The binder covers a surface where a target helix runs through a loop into a strand, with a second helix nearby. The patch is largely hydrophobic, with several charged side chains, and belongs to a bacterial response regulator transcription factor, possibly just one of its domains.

The target sequence is: MTAAPSDGLVRPSLLLADDDAVVRSILTGQMGSSFDVLPAAADADEAIELAERMRPDAALIDVNMPGGGGLTAVREIARRSPETCLVVLSADETRESVVELLDAGAMAYVRKGASGAEIVETLEASIRAHAALAAG

The starting design, a 63-residue minibinder, is: MKPSKTDIFFLFNLIKREYKKKYGKEFTKEQVEEIVDLIEKYFEEPDPDPEKFIKAVIEYVKQ

Here is the predicted structure of the unmutated complex.
């Protein structure tokens, strides 16, 4: 399912949300070989709207986005598109940050500075875990 | 032994699902903090049983 080569099969869809256009471009390029990368969101409002409309398999959300914040986006997407696997990018590794992200509905966390390969691996593992929780 | 962030997130979400299934409720932020503490202690046990742990946590939190 995940990680397997696709012989014309649809790759998992991915929403990227980050307020930095350069970061969006880099992540789109890095994720494109493994995911069907949807139009990237520049703020929380765009991310929430796109997730509700397009219902992606996963979303990679920068917690530090302006416009209501990445935490708000995680919380609202968890409500409006519960099948979307929520993975967050965060520079803040404190216990308080972990509690906030779990409270909001995040499935996984990736530190800022992680390589594209690490991000892909985390997304793939998180999609599997999210699907396993839904099946059980 | 310290669990990874991935271990904490996965086990927490499993507990959340089971609590929602059994009681139809969400956790308060204080309960989230407490559950994270319990998960960290769980990973310190020499022979952990995740199914038994999950059941114990959701009953503890319900009180």
């Amino acid at each position: 399912m995940t990680a397997a080569p696709s012989d014309g099969l649809v790759r998992p869809s991915l929403l990227l949300a980050d307020d930095d256009a350069v970061v969006r471009s880099i992540l789109t390029g890095q994720m494109g070989s493994s995911f069907d990368v949807l139009p990237a969101a520049a703020d929380a409002d765009e991310a929430i709207e796109l997730a509700e409309r397009m219902r992606p398999d996963a979303a990679l959300i920068d917690v530090n986005m302006p416009g209501g914040g990445g935490l708000t986006a995680v919380r609202e997407i968890a409500r409006r598109s519960p099948e979307t696997c929520l993975v967050v990018l965060s520079a803040d590794e404190t216990r308080e940050s972990v509690v906030e992200l779990l409270d909001a509905g995040a499935m996984a966390y990736v530190r800022k500075g992680a390589s594209g390969a690490e991000i892909v691996e985390t997304l793939e593992a998180s999609i599997r875990a999210h699907a396993a929780l839904a099946a059980g | 032994m310290k669990p990874s962030k991935t271990d904490i997130f996965f086990l927490f979400n499993l507990i959340k699902r089971e609590y929602k299934k059994k009681y139809g409720k969400e956790f308060t932020k204080e309960q989230v903090e407490e559950i994270v503490d319990l998960i960290e202690k769980y990973f310190e046990e020499p022979d952990p049983d995740p199914e038994k742990f999950i059941k114990a946590v959701i009953e503890y939190v319900k009180q």

All structures and binding effects here are computed, not measured. Each step alters the baseline, the best design so far.

Does the K16P variant represent an improvement in binding?

Prediction: No, a large regression. Lys16, in the binder's first helix, only grazes target Leu102 and Gly105, yet the variant cannot be placed reliably on the target. Proline lacks a backbone amide hydrogen and probably disrupts the helix.

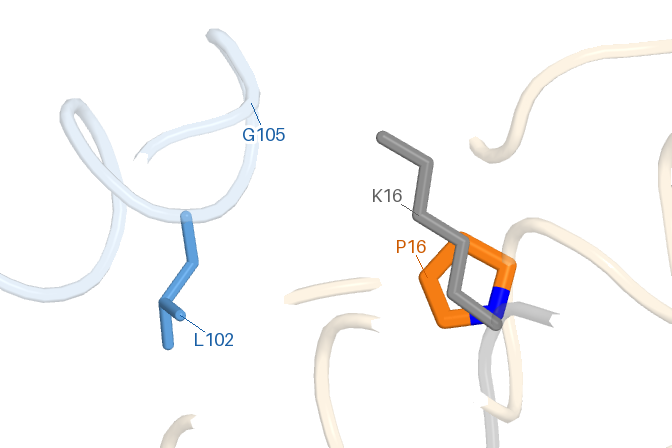
K16P laid onto the earlier pose near target Leu102 and Gly105, with the old side chain gray, the new one orange and target residues blue. Only one of the repeated predictions is pictured each time, with dashes for its possible hydrogen bonds; the text counts only contacts that most of the models share.

After F9V and E33K, does the binder bind more or less avidly?

Prediction: Much less avidly, it seems. The binder's Phe9 reaches from the first helix to target Val98, Leu101, Leu102 and Ala106 through Tyr109; valine keeps only Leu102 and Ala108. On the binder's second helix, Lys33 loses Glu33's backbone hydrogen bond to target Arg95. Either loss could matter.

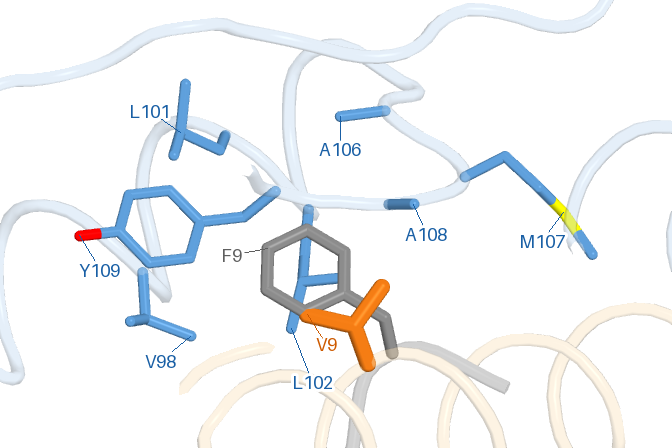
F9V among target Val98, Leu101, Leu102 and Ala106 through Tyr109.

If we introduce K29N, should we expect the binder to improve?

Prediction: No, expect a steep decline. Lys29, on the binder's second helix, rests against target Val99 and forms a salt bridge with Glu100. Short, neutral asparagine only brushes the surface, suggesting that reach and positive charge count here.

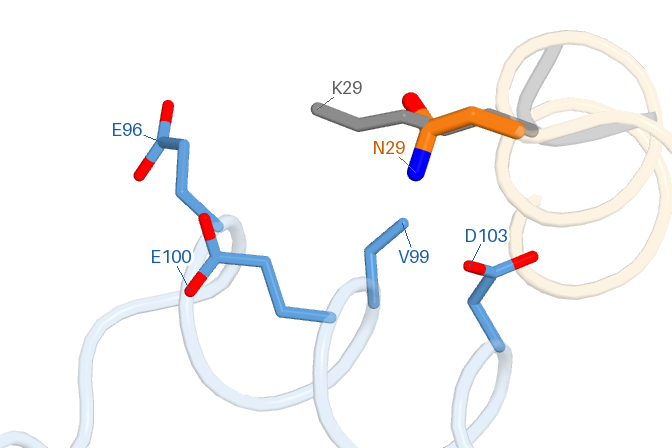
K29N near target Glu96, Val99, Glu100 and Asp103.

Does K5V leave binding intact?

Prediction: Yes, and it improves it. Early in the first helix, valine keeps lysine's contacts with target Val98 and Tyr109 and adds Glu93, while binder Thr6 gains a hydrogen bond to the Tyr109 backbone. A compact nonpolar side chain may seat this end better. K5V joins the baseline.

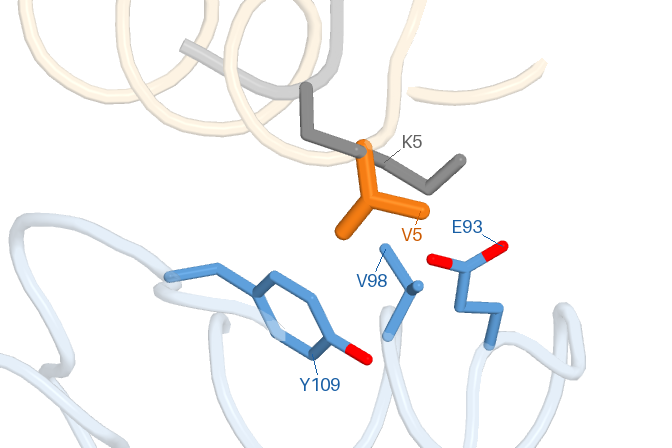
K5V beside target Glu93, Val98 and Tyr109.

Is there any reason to worry about F12N with K16E?

Prediction: Yes, binding is expected to worsen sharply. Asn12, in the binder's first helix, still meets target Leu102 but offers less nonpolar surface than phenylalanine. Binder Glu16 skims target Leu133, and the hydrogen bond from binder Thr6 disappears. The two substitutions' effects cannot be separated.

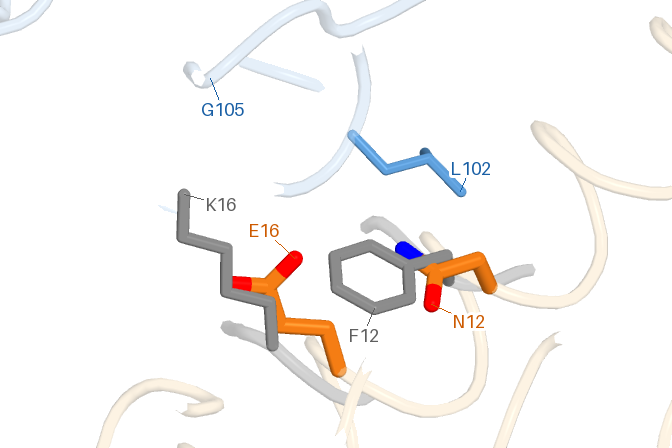
F12N and K16E near target Leu102 and Gly105.

Is the F12S variant an improvement in binding?

Prediction: No, a regression. Serine also touches target Leu102, so contact alone appears insufficient. A small polar group probably covers the leucine less well than a ring does.

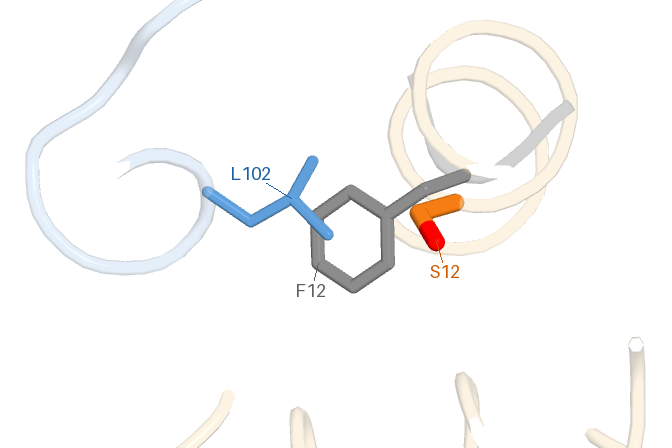
F12S beside target Leu102.

After F9D, is the target bound more or less avidly?

Prediction: Far less avidly, it seems. No dependable bound arrangement emerges. Aspartate would put a charge into the hydrophobic site that binder Phe9 fills, where shedding water is likely to be costly.

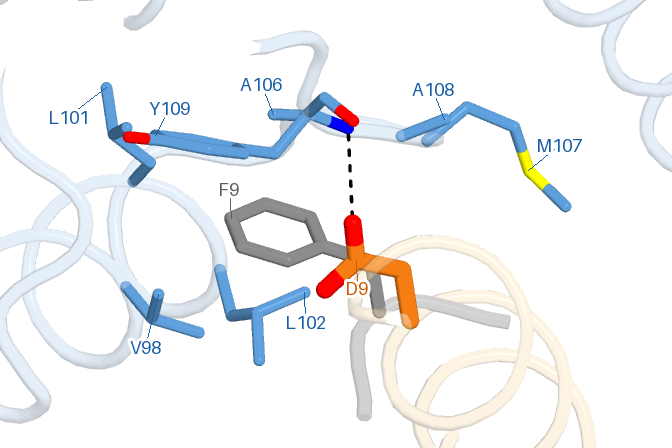
F9D with target Val98, Leu101, Leu102 and Ala106 through Tyr109.

Should we expect F12Q to improve the binder?

Prediction: No, expect a decline. Glutamine stays against target Leu102, and binder Glu33 gains a salt bridge to target Arg95, while binder Val32 shifts from target Val99 to Leu102. Again, a polar side chain seems a poor replacement for the ring.

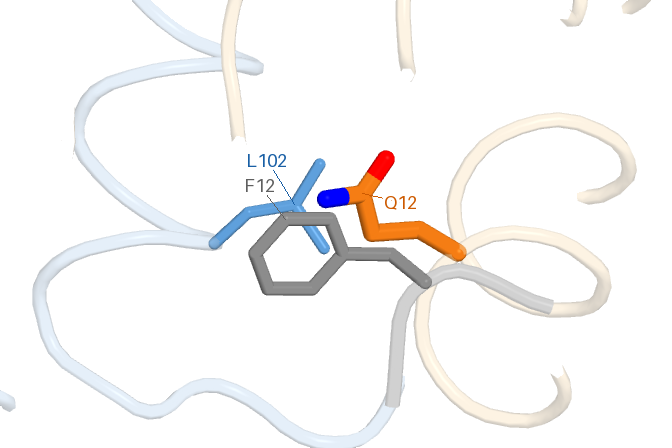
F12Q beside target Leu102.

Do F9W and K29E together leave binding intact?

Prediction: No, they impair it severely. The variant has no trustworthy placement, so its contacts are unknown. Tryptophan may crowd the site of binder Phe9, and Glu29 would put a like charge near target Glu100, the former salt-bridge partner.

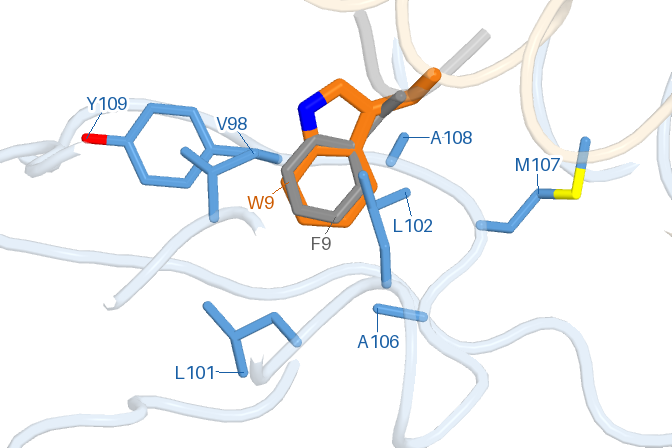
F9W with target Val98, Leu101, Leu102 and Ala106 through Tyr109.

Is there any reason to worry about F10L with V32A?

Prediction: Yes, binding should worsen greatly. Binder position 10, in the first helix, makes only glancing contact with either side chain. On the binder's second helix, Val32 lies against target Val99 and Asp103, whereas alanine hardly reaches Val99. Binder Val5 also loses target Glu93 and Val98. Lost bulk at 32 is a plausible cause, though it is not isolated.

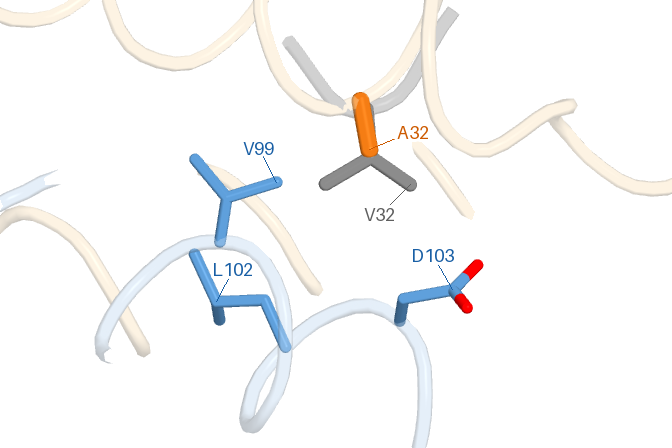
V32A near target Val99, Leu102 and Asp103.

Does F12M with K16Q represent an improvement in binding?

Prediction: No, a large regression. Methionine keeps the contact with target Leu102, and binder Gln16 lightly touches target Leu133. A flexible chain may not replace an aromatic ring even when hydrophobic, but the glutamine could also be responsible.

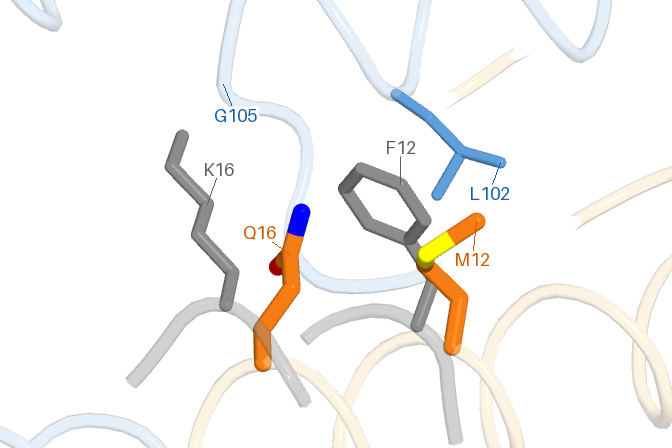
F12M and K16Q near target Leu102 and Gly105.

After I8V and N13G, does the binder hold on more or less avidly?

Prediction: Apparently neither; binding looks about the same. In the binder's first helix, Val8 grazes target Val98 and Leu102 as isoleucine does. Gly13 gives up asparagine's hydrogen bonds to the backbone of target Ala106 and Met107, while binder Val32 gains target Leu102. The contacts do not explain why the loss costs so little. Neither substitution is kept.

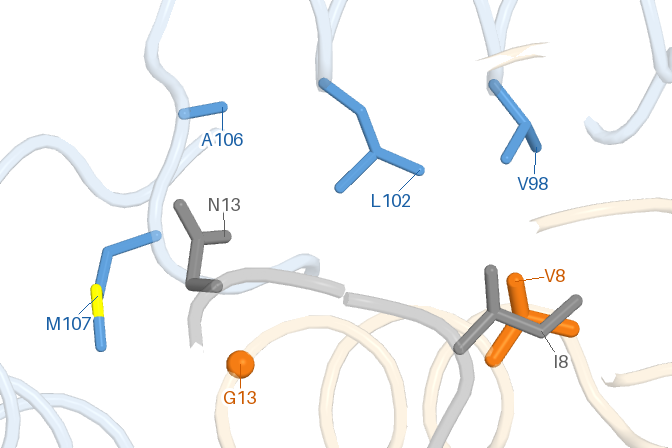
N13G and I8V with target Val98, Leu102, Ala106 and Met107.

If we introduce F9W and E33G, should we expect improvement?

Prediction: No, expect a decline. Tryptophan here keeps all of phenylalanine's partners and adds target Val88. However, binder Gly33 loses the hydrogen bond to target Arg95, binder Val5 leaves target Val98, and binder Thr6 loses its bond to target Tyr109. The larger ring may displace its neighbors, or glycine may loosen the second helix.

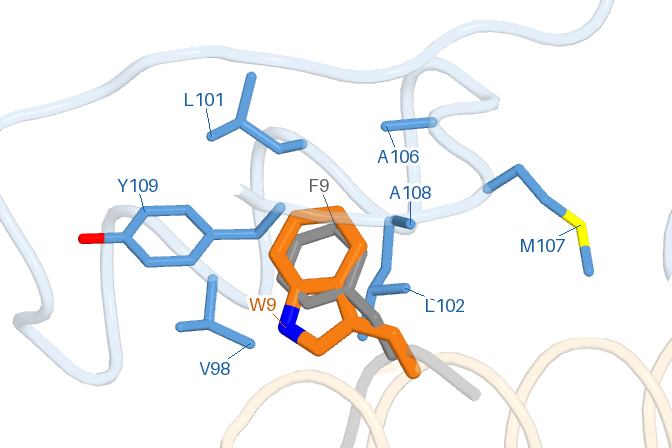
F9W among target Val88, Val98, Leu101, Leu102 and Ala106 through Tyr109.

Does binding stay intact with F9L?

Prediction: No, it is badly impaired. The extensive packing of binder Phe9 gives way to an uncertain placement. Since leucine is also hydrophobic, the site seems to need the size and flat shape of a ring.

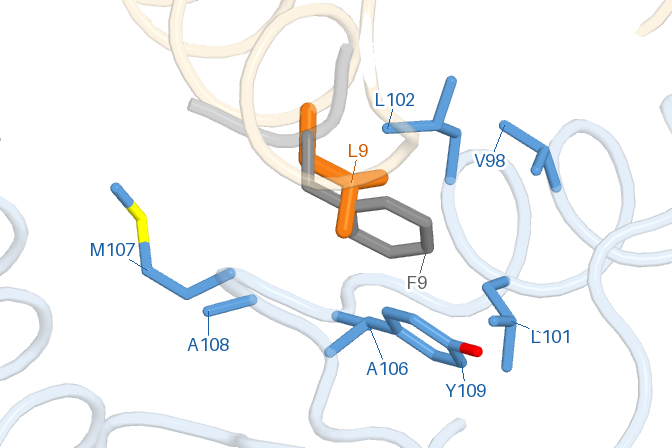
F9L with target Val98, Leu101, Leu102 and Ala106 through Tyr109.

Is there any reason to worry about N13H with K16L?

Prediction: No, the pair should enhance binding. Histidine preserves asparagine's hydrogen bonds to the backbone of target Ala106 and Met107. Leucine trades lysine's faint contacts for hydrophobic packing against target Leu133. Binder Val32 moves from target Asp103 to Leu102 and binder Val36 gains target Val99, although binder Phe9 loses target Val98 and Leu101. The new nonpolar contacts may explain the gain, but neither substitution can be credited alone. Both enter the baseline.

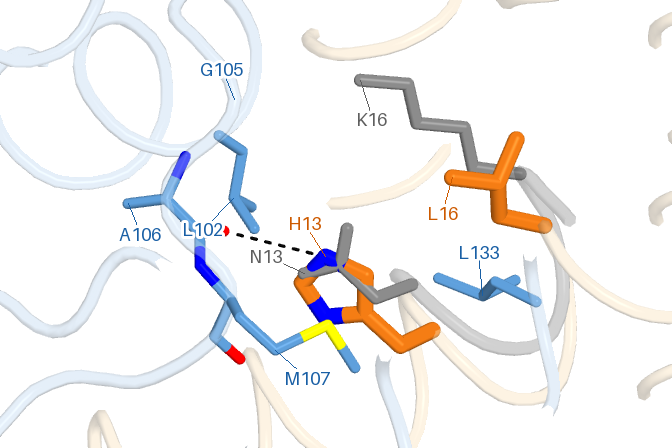
N13H and K16L with target Leu102, Gly105, Ala106, Met107 and Leu133.

Does the F12Y variant improve binding?

Prediction: No; binding is about level. Tyrosine lies against target Leu102 as phenylalanine does, supporting the idea that the ring is what matters here. The baseline retains Phe12.

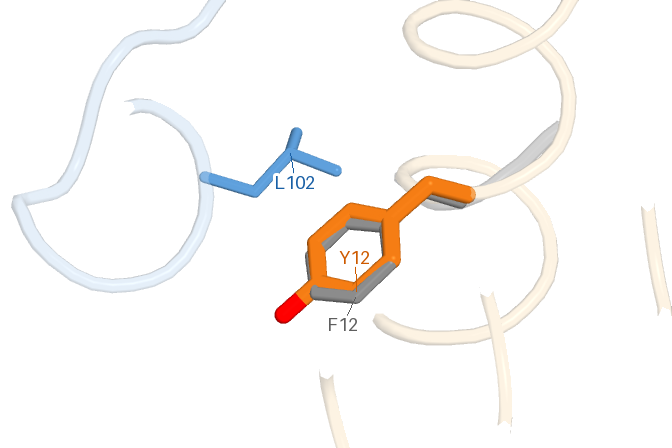
F12Y beside target Leu102.

After E30K, is binding more or less avid?

Prediction: Apparently neither. Position 30, on the binder's second helix, makes no lasting target contact with either charge, which probably explains the tolerance. The baseline retains Glu30.

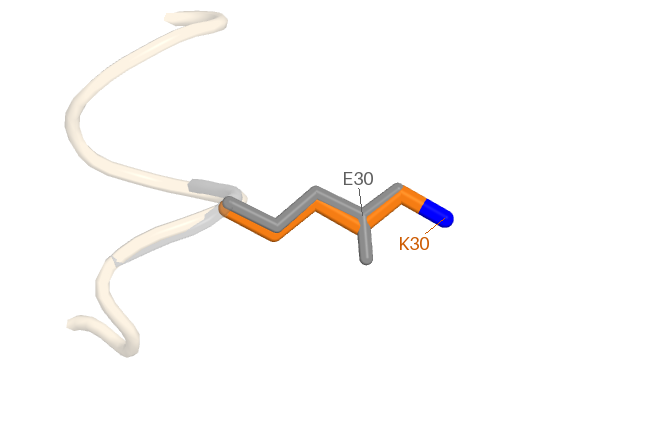
E30K, with no target residue close enough to draw.

Should we expect a better binder from F9Y?

Prediction: No, expect a decline. Tyrosine touches the same target residues, Leu102 and Ala106 through Tyr109, but binder Leu16 loses target Leu133. The added hydroxyl may be awkward to bury, nudging the helix.

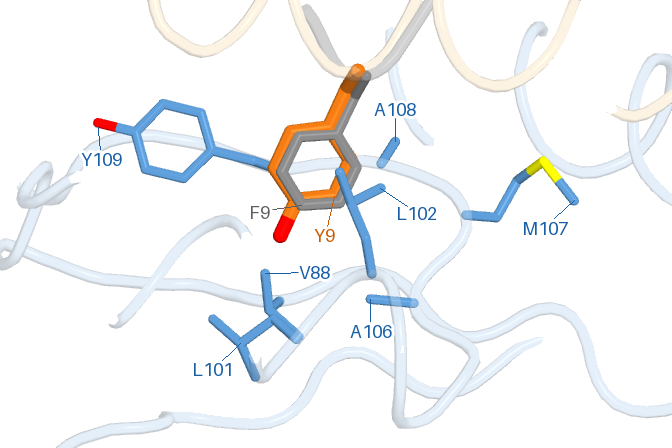
F9Y among target Val88, Leu101, Leu102 and Ala106 through Tyr109.

The best design overall carries K5V, N13H and K16L. Its interface is modeled with confidence, and it is predicted to bind far better than the start.

Its sequence is: MKPSVTDIFFLFHLILREYKKKYGKEFTKEQVEEIVDLIEKYFEEPDPDPEKFIKAVIEYVKQ

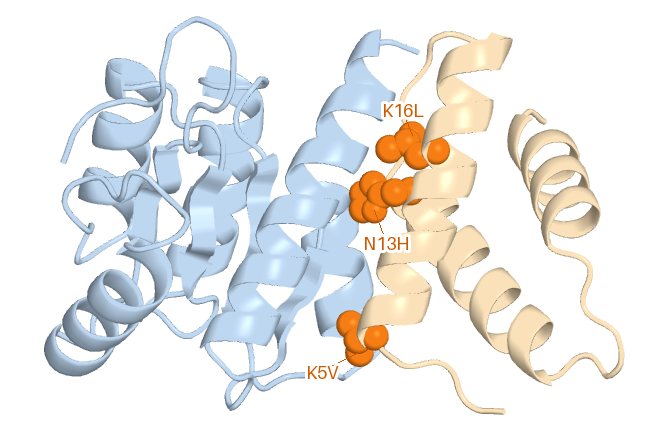
The final complex, with the target pale blue, the binder pale orange and side chains that differ from the start as orange spheres.

What does this target want from a binder?

On the binder's first helix, the predictions favor phenylalanine at 9, where the target's helix, loop and strand meet, and phenylalanine or tyrosine at 12, over target Leu102. They favor valine at 5, against target Val98 and Tyr109, and histidine at 13 paired with leucine at 16, reaching the target's loop backbone and Leu133.

On the second helix, they favor lysine at 29, opposite target Glu100, and probably valine at 32, against target Val99. Binder Asp37 forms a salt bridge with target Arg95, though no step tests it. The predictions argue against proline at 16, polar nonaromatic residues at 12, loss of the positive charge at 29, and every tested replacement for the binder's Phe9.